A tyrosine sat in the middle of the site on this target, an HNH domain-containing protein from a marine sediment metagenome. It belonged to a helix near the target's C-terminus, and the starting design, an 86-residue minibinder, laid its own second and third helices against that stretch. Every structure here, like every gain, loss and tie, was computed rather than measured.

Target sequence: MVRWKRGKHKKTQKSIAWDWMARWVRLKGVVATAERLGTFTTDALAQCYTCGRLVDIRRRGGGQAGHYKPRGLGGGSGTYFDERNIRVQCGSCNGFEGGRTEEFREGLVAEYDEETVQELERLHRLPSRWGPREFPGLVLYYQAEVGKLLKETGIKKWF

Starting binder: MRERVRRLYELVVETGLSPEFREYLRDNEEFIVDALASAFEENGIEVTRENVERLLRFYVAIAASKDGASSEEQERIFRDVDERFA

A model of the two together, with the target as the first chain:
């Protein structure tokens, strides 16, 4: 049987860096949830940042890495890889409910402060500092950090 | 490939980077070497000392930002690393 080799585009370095950062965000959510609620990290449960529901970060449709300030709409991408701008959200909050930006913002102000969130909003309107030359470094960083979190949490690599 | 990446990693850590990062990089070697090997393989990047050093310089620049560097200082660090290996 002859299979057609697909002529589709390979993933960009930016997309690969995002995939690894998203895994990092989800694992960090599990750690934060264990600290707040005493859950076992091996259960891979993270609290949705905007509705509080516990989600399994390993399941399709479970925990997702959601942006406070969006990735691809006209306001620039200065916060695309800003760790302050990204938290675990359930699929409903991140998708169907448009990210629930008011609740997201309230969480960020509580976690940081109003000045930090305003700086994040300002940076969103600026061009990204991260270009093709930096993306391989982001891939390396988040891939290594994911490895460390998998060991720390006891979660087996699911991806 | 992983053994070649590890050998180059250890060489770069000892000879190619500032001594202040050596302890951190040695303590995290397994995770970083795994990430490097995966990055080289998945992206078709040639396994060379220069490429290992370039990626490690970006790695330490990102890690240093967690010590309270401002967004502007972080961007400056990344620019300096990129210019050395452009």
């Amino acid at each position: 049987m002859v299979r057609w080799k697909r002529g589709k585009h390979k993933k960009t370095q930016k997309s690969i860096a995002w995939d690894w950062m998203a895994r990092w965000v989800r694992l960090k959510g599990v750690v934060a949830t264990a600290e707040r609620l005493g859950t076992f990290t091996t259960d891979a449960l993270a609290q949705c940042y905007t509705c509080g529901r516990l989600v399994d970060i390993r399941r399709r449709g479970g925990g997702q890495a959601g942006h406070y300030k969006p990735r691809g709409l006209g306001g620039g991408s200065g916060t695309y890889f800003d760790e302050r701008n990204i938290r675990v959200q359930c699929g409903s909050c991140n998708g169907f409910e448009g990210g629930r930006t008011e609740e997201f913002r309230e969480g960020l102000v509580a976690e940081y402060d109003e000045e930090t969130v305003q700086e994040l909003e300002r940076l969103h309107r600026l061009p990204s500092r991260w270009g093709p030359r930096e993306f391989p470094g982001l891939v390396l960083y988040y891939q290594a950090e994911v490895g460390k979190l998998l060991k720390e949490t006891g979660i087996k690599k699911w991806f | 490939m992983r053994e070649r990446v590890r050998r180059l990693y250890e060489l770069v850590v000892e000879t190619g980077l500032s001594p202040e990062f050596r302890e951190y990089l040695r303590d995290n070697e397994e995770f970083i070497v795994d990430a490097l090997a995966s990055a080289f393989e998945e992206n078709g990047i040639e396994v060379t000392r220069e490429n290992v050093e370039r990626l490690l310089r970006f790695y330490v620049a990102i890690a240093a930002s967690k010590d309270g560097a401002s967004s502007e200082e972080q961007e400056r660090i990344f620019r300096d690393v990129d210019e050395r290996f452009a």

Each step made one swap in the baseline, the best binder so far. Here's what the first, Phe78Tyr in helix 4, was predicted to do: leave affinity about the same. The phenylalanine had rested against the target's Trp130, whereas the tyrosine only grazed Arg133 and Glu134. The added hydroxyl apparently offered no net advantage, and the starting design stayed.

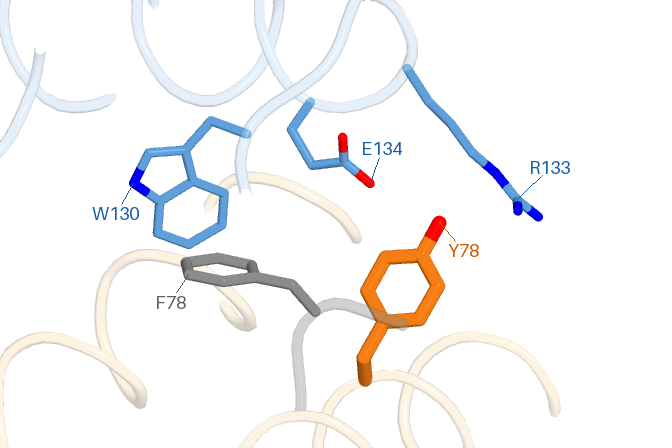
Phe78Tyr, with the old side chain in gray, the new one in orange, and target residues Trp130, Arg133 and Glu134 in blue. Only one of the repeated predictions is pictured each time, with dashes for its possible hydrogen bonds; some don't hold up in repeat predictions, and the text doesn't count them.

The predicted effect on affinity of Ala63Leu, in helix 3, was detrimental. Alanine had just reached that central tyrosine, the target's Tyr141, and with leucine the binder could no longer be placed with confidence. There may have been room for a methyl group beside the ring and little more. Ala63 stayed.

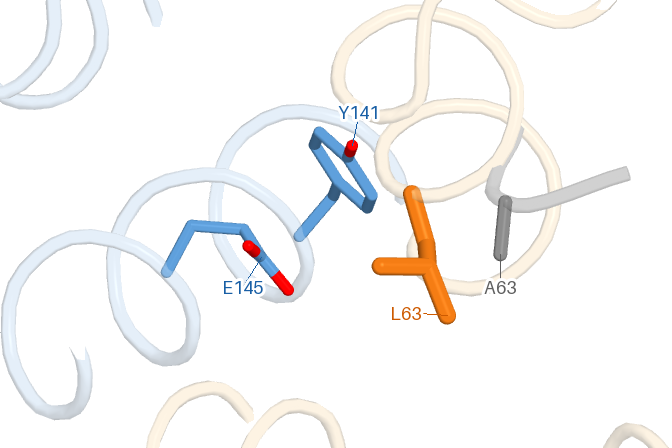
Ala63Leu laid onto the earlier design's pose, beside target residues Tyr141 and Glu145.

Our calculations indicated that Ala39Gln, in helix 2, favored complex formation. Alanine had made no lasting contact, but glutamine reached the target's Trp4 and Val139 and formed a hydrogen bond with the backbone of Pro136. Its methylene groups can lie against nonpolar neighbors while its amide donates to a backbone carbonyl, a combination that plausibly suited this spot. Gln39 joined the baseline.

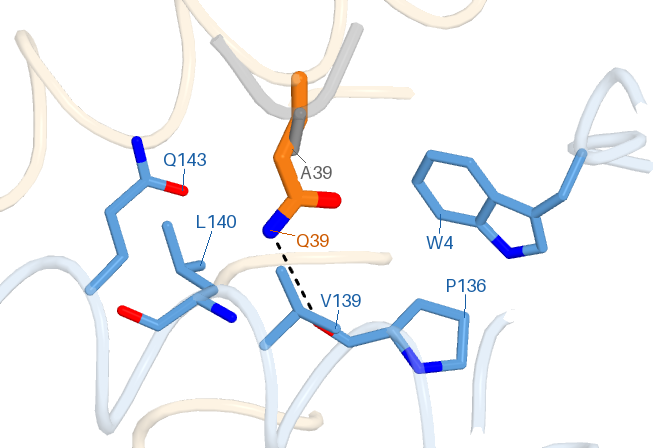
Ala39Gln among target residues Trp4, Pro136, Val139, Leu140 and Gln143.

Against that new baseline, Ile32Met in helix 2 likely lost on binding. Isoleucine had only brushed the target's Leu140 and Ala144. Methionine settled onto Leu140, and the binder's Leu55 and Phe58 picked up contacts with the target's Pro136 and Glu134, respectively. Those added contacts did not explain the loss, and the swap was dropped.

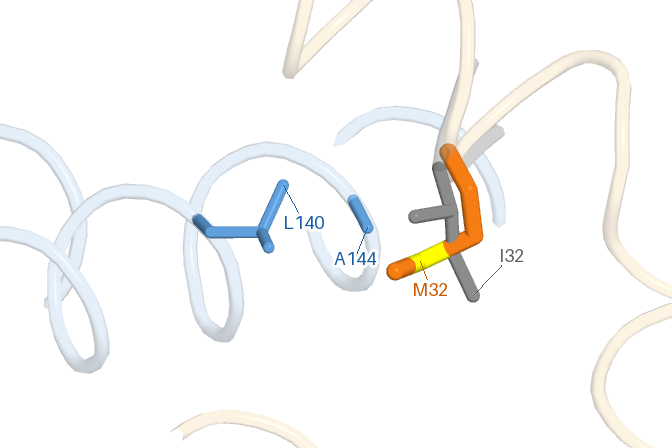
Ile32Met beside target residues Leu140 and Ala144.

Next door, Phe31Ala lowered the computed affinity. The phenyl ring had stretched across the target's Ala144, Gly147, Lys148 and Lys151, while alanine reached only Ala144 and Lys148. Small residues flanked by the long hydrocarbon stems of lysines can make a good bed for a ring, and a methyl group probably left much of it uncovered. Phe31 was kept.

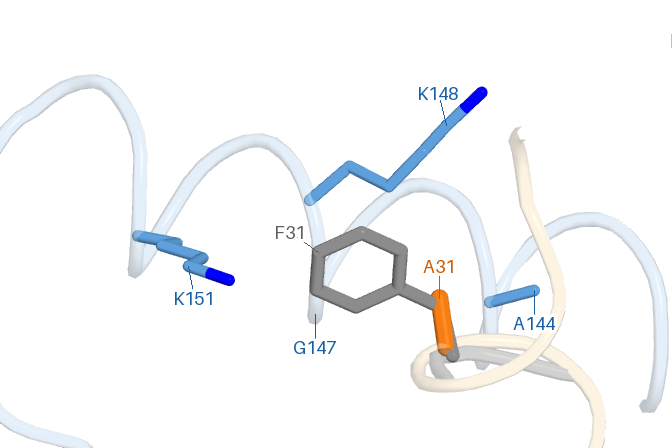
Phe31Ala facing target residues Ala144, Gly147, Lys148 and Lys151.

Phe78Tyr then came up again, now with Gln39 in place, and little effect on affinity was expected. This time the tyrosine exchanged phenylalanine's packing against the target's Trp130 for a hydrogen bond to Glu134. The two interactions may have been worth about the same, and the baseline did not change.

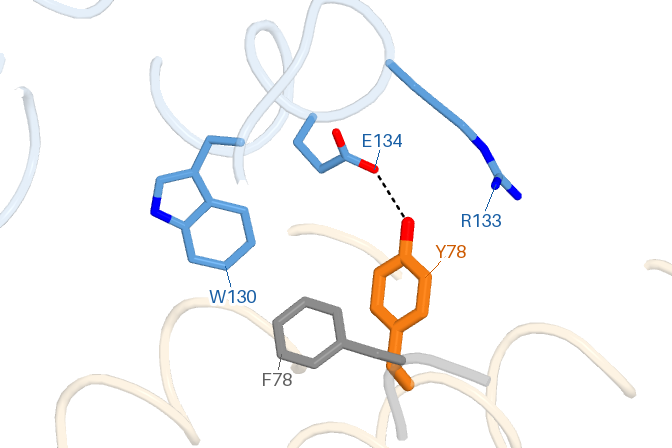
Phe78Tyr near target residues Trp130, Arg133 and Glu134.

The calculations indicated that Leu36Arg, in helix 2, strongly disfavored the complex. The binder's Leu36 had lain against the target's Leu140, and the arginine variant had no reliable docking arrangement. The likely cause was a long, charged side chain forced into a leucine-to-leucine contact, where it would shed water with little in return. Leucine remained.

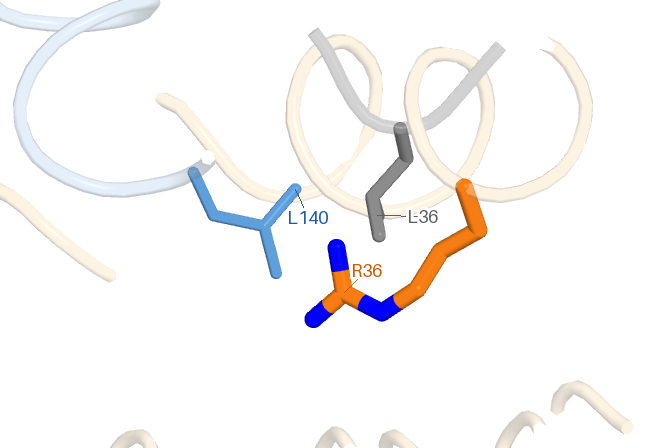
Leu36Arg next to the target's Leu140.

Compared with the baseline, Lys66Tyr in helix 3 was predicted to lose on binding. Lysine had leaned on the target's Glu83 and Tyr141, with a salt bridge to Glu83 and a hydrogen bond to Tyr142. Tyrosine preserved the packing and the hydrogen bond, and also rested on Tyr142, but could not form the salt bridge. That pointed to the charge as the valuable feature, and Lys66 stayed.

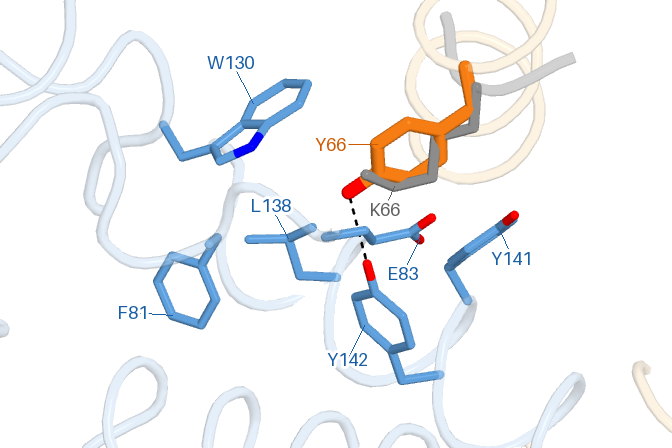
Lys66Tyr with target residues including Glu83, Tyr141 and Tyr142.

Here's what Arg54Glu, also in helix 3, did in the model: it raised affinity. Arginine had touched the target's Val2, while glutamate had no consistent partner. One turn along, however, the binder's Phe58 gained contacts with the target's Glu134, Pro136 and Gly137. The benefit may have been indirect, or reversing the charge may have suited a surface carrying Arg3 and Arg133. Glu54 was carried forward with Gln39.

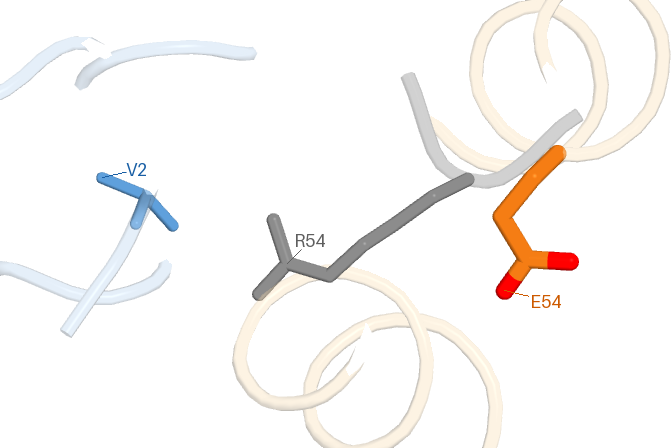
Arg54Glu near the target's Val2.

Back in helix 2, Ile32Val had a detrimental effect on predicted affinity. Isoleucine had skimmed the target's Ala144, and valine lightly touched both it and Leu140. Other contacts reshuffled, with the binder's Leu55 leaving the target's Trp4 and Phe58 exchanging the target's Pro136 for Arg133. Since methionine had also fared worse, isoleucine's particular shape may have helped seat the binder's helices. It was retained.

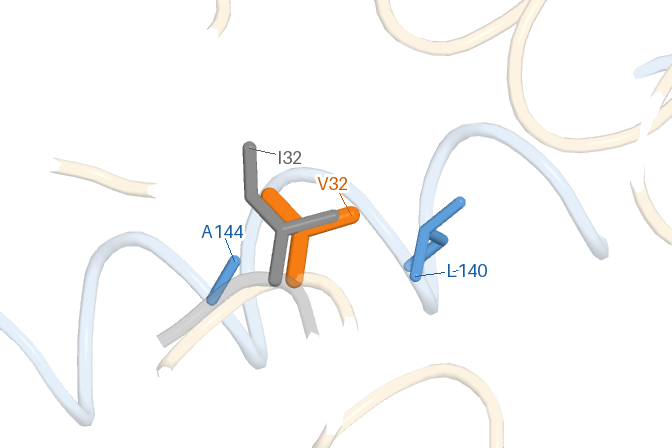
Ile32Val beside target residues Leu140 and Ala144.

By our calculations, Ile45Leu, in the loop between helices 2 and 3, disfavored complex formation. Isoleucine had sat against the target's Trp4, and leucine reached Val2 as well. Meanwhile the binder's Leu55 moved from Trp4 to Pro136, and Gln39 switched its hydrogen bond from the target's Gln143 to the Pro136 backbone. These trades gave no clear reason for the decline, and Ile45 stayed.

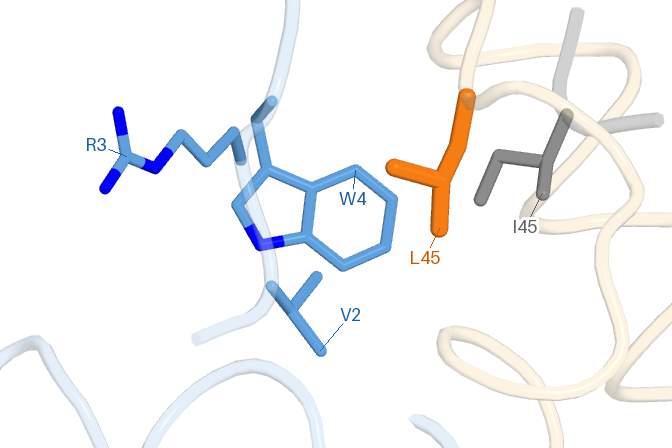
Ile45Leu alongside target residues Val2, Arg3 and Trp4.

Against the baseline, Glu72Pro in helix 4 came out behind on modelled binding. Neither residue held a steady contact with the target, yet the binder shifted. Its Asp82 gained a salt bridge to the target's Arg133, while its Glu30 lost one to Lys151 and its Asn43 came away from Trp4. Proline lacks a backbone NH and restricts the chain, so a local distortion may have spread to the interface. The swap was discarded.

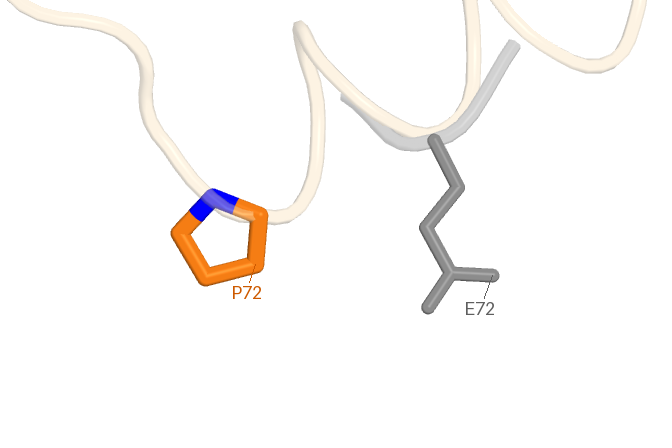
Glu72Pro, with the old binder laid onto the new pose and no target residue close enough to draw.

Phe58Leu, in helix 3, raised the predicted affinity. The ring had contacted the target's Trp4, Glu134, Pro136 and Gly137; leucine lay against Arg133, Glu134 and Gly137, and the binder repositioned. Its Ile32 now pressed on the target's Leu140, Gln39 bonded to the Pro136 backbone instead of Gln143, and Glu54 formed a salt bridge with Arg133. The binder's Glu30 and Asn43 lost their links to Lys151 and Trp4. A smaller hydrophobic side chain seemingly let the helices settle better overall, and Leu58 entered the baseline.

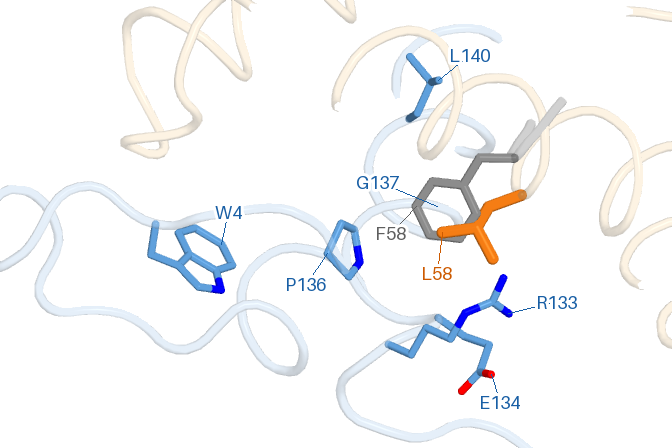
Phe58Leu with target residues including Trp4, Arg133, Glu134, Pro136 and Gly137.

The expected effect of Gln39Lys on affinity was severely detrimental. From helix 2, glutamine had bonded to the target's Pro136 backbone while touching Val139 and Leu140. Lysine lay against Pro136 and Leu140 but sent its hydrogen bond to Gln13. The binder moved, losing Ile32's contact with Leu140 and Glu54's salt bridge to Arg133. A longer, charged side chain seemed a poor fit for this largely nonpolar niche, so Gln39 remained.

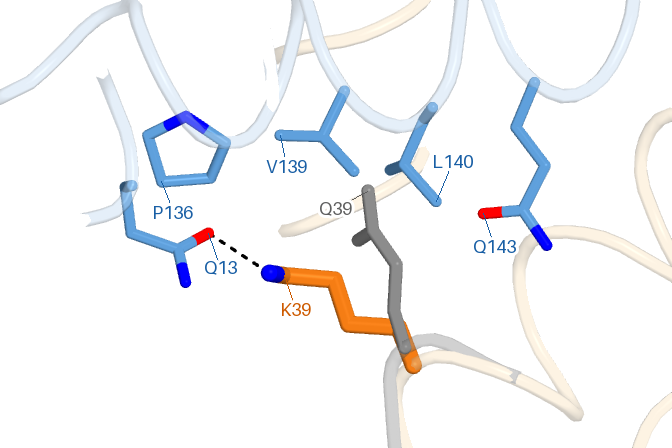
Gln39Lys among target residues Gln13, Pro136, Val139, Leu140 and Gln143.

Our calculations indicated that Leu56Trp, in helix 3, heavily disfavored the complex. Leucine had been in marginal contact with the target's Leu140, and tryptophan found no stable partner on the target. Although some contacts appeared elsewhere, the binder's Ile32, Gln39 and Glu54 lost their respective links to Leu140, the Pro136 backbone and Arg133. The bulky indole may have disturbed packing between the binder's own helices. Leu56 stayed.

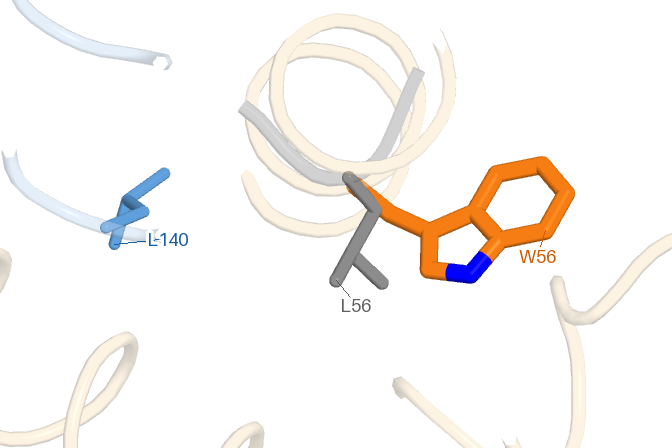
Leu56Trp near the target's Leu140.

Against the baseline, Gln39Glu was expected to lose on binding. Glutamate still touched the target's Val139, but its hydrogen bond went to the backbone of Leu140 instead of Pro136. The binder's Glu54 also left Arg133 for the backbone of the target's Met1 and Val2. Glutamate is nearly glutamine's size, but its carboxylate cannot donate to a carbonyl, which suggested that the neutral amide mattered. The swap was not kept.

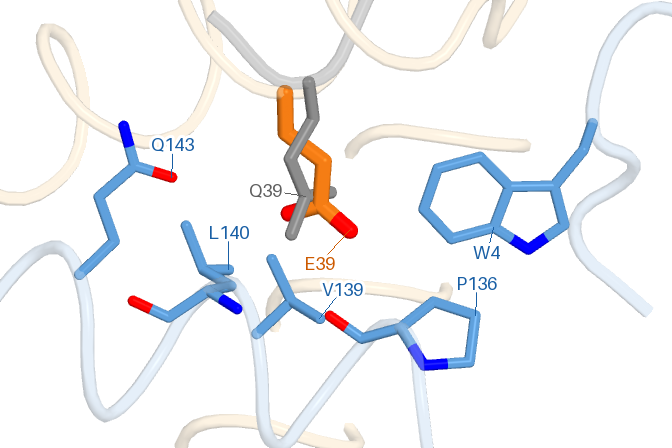
Gln39Glu among target residues Trp4, Pro136, Val139, Leu140 and Gln143.

The best design overall therefore carried Ala39Gln, Arg54Glu and Phe58Leu. It was predicted to bind far better than the start, with a confidently modelled interface.

Final binder: MRERVRRLYELVVETGLSPEFREYLRDNEEFIVDALASQFEENGIEVTRENVEELLRLYVAIAASKDGASSEEQERIFRDVDERFA

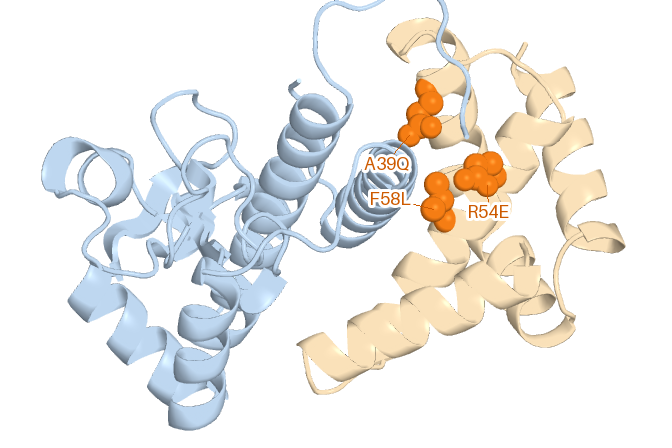
The whole final complex, with the target in pale blue, the binder in pale orange, and the side chains from Ala39Gln, Arg54Glu and Phe58Leu as orange spheres.

For this target, the predictions favored a binder that covered the helix around Leu140 and Tyr141 with closely fitted hydrophobic side chains. On the binder, that meant an aromatic ring at 31, isoleucine at 32, leucine at 36 and 58, and a small residue at 63. The binder's Tyr59 and Ile62 also lay against Tyr141, though neither was varied. Isoleucine was preferred at 45, beside the target's N-terminal loop, while 78 accepted phenylalanine or tyrosine.

Around that core, they favored a neutral amide at binder position 39 for the target's Pro136 backbone, an acid at 54 near Arg133, and a positive charge at 66 for Glu83. They argued against arginine at 36, either charge at 39, extra bulk at 56 or 63, and proline at 72, even though some of those positions made little or no contact with the target.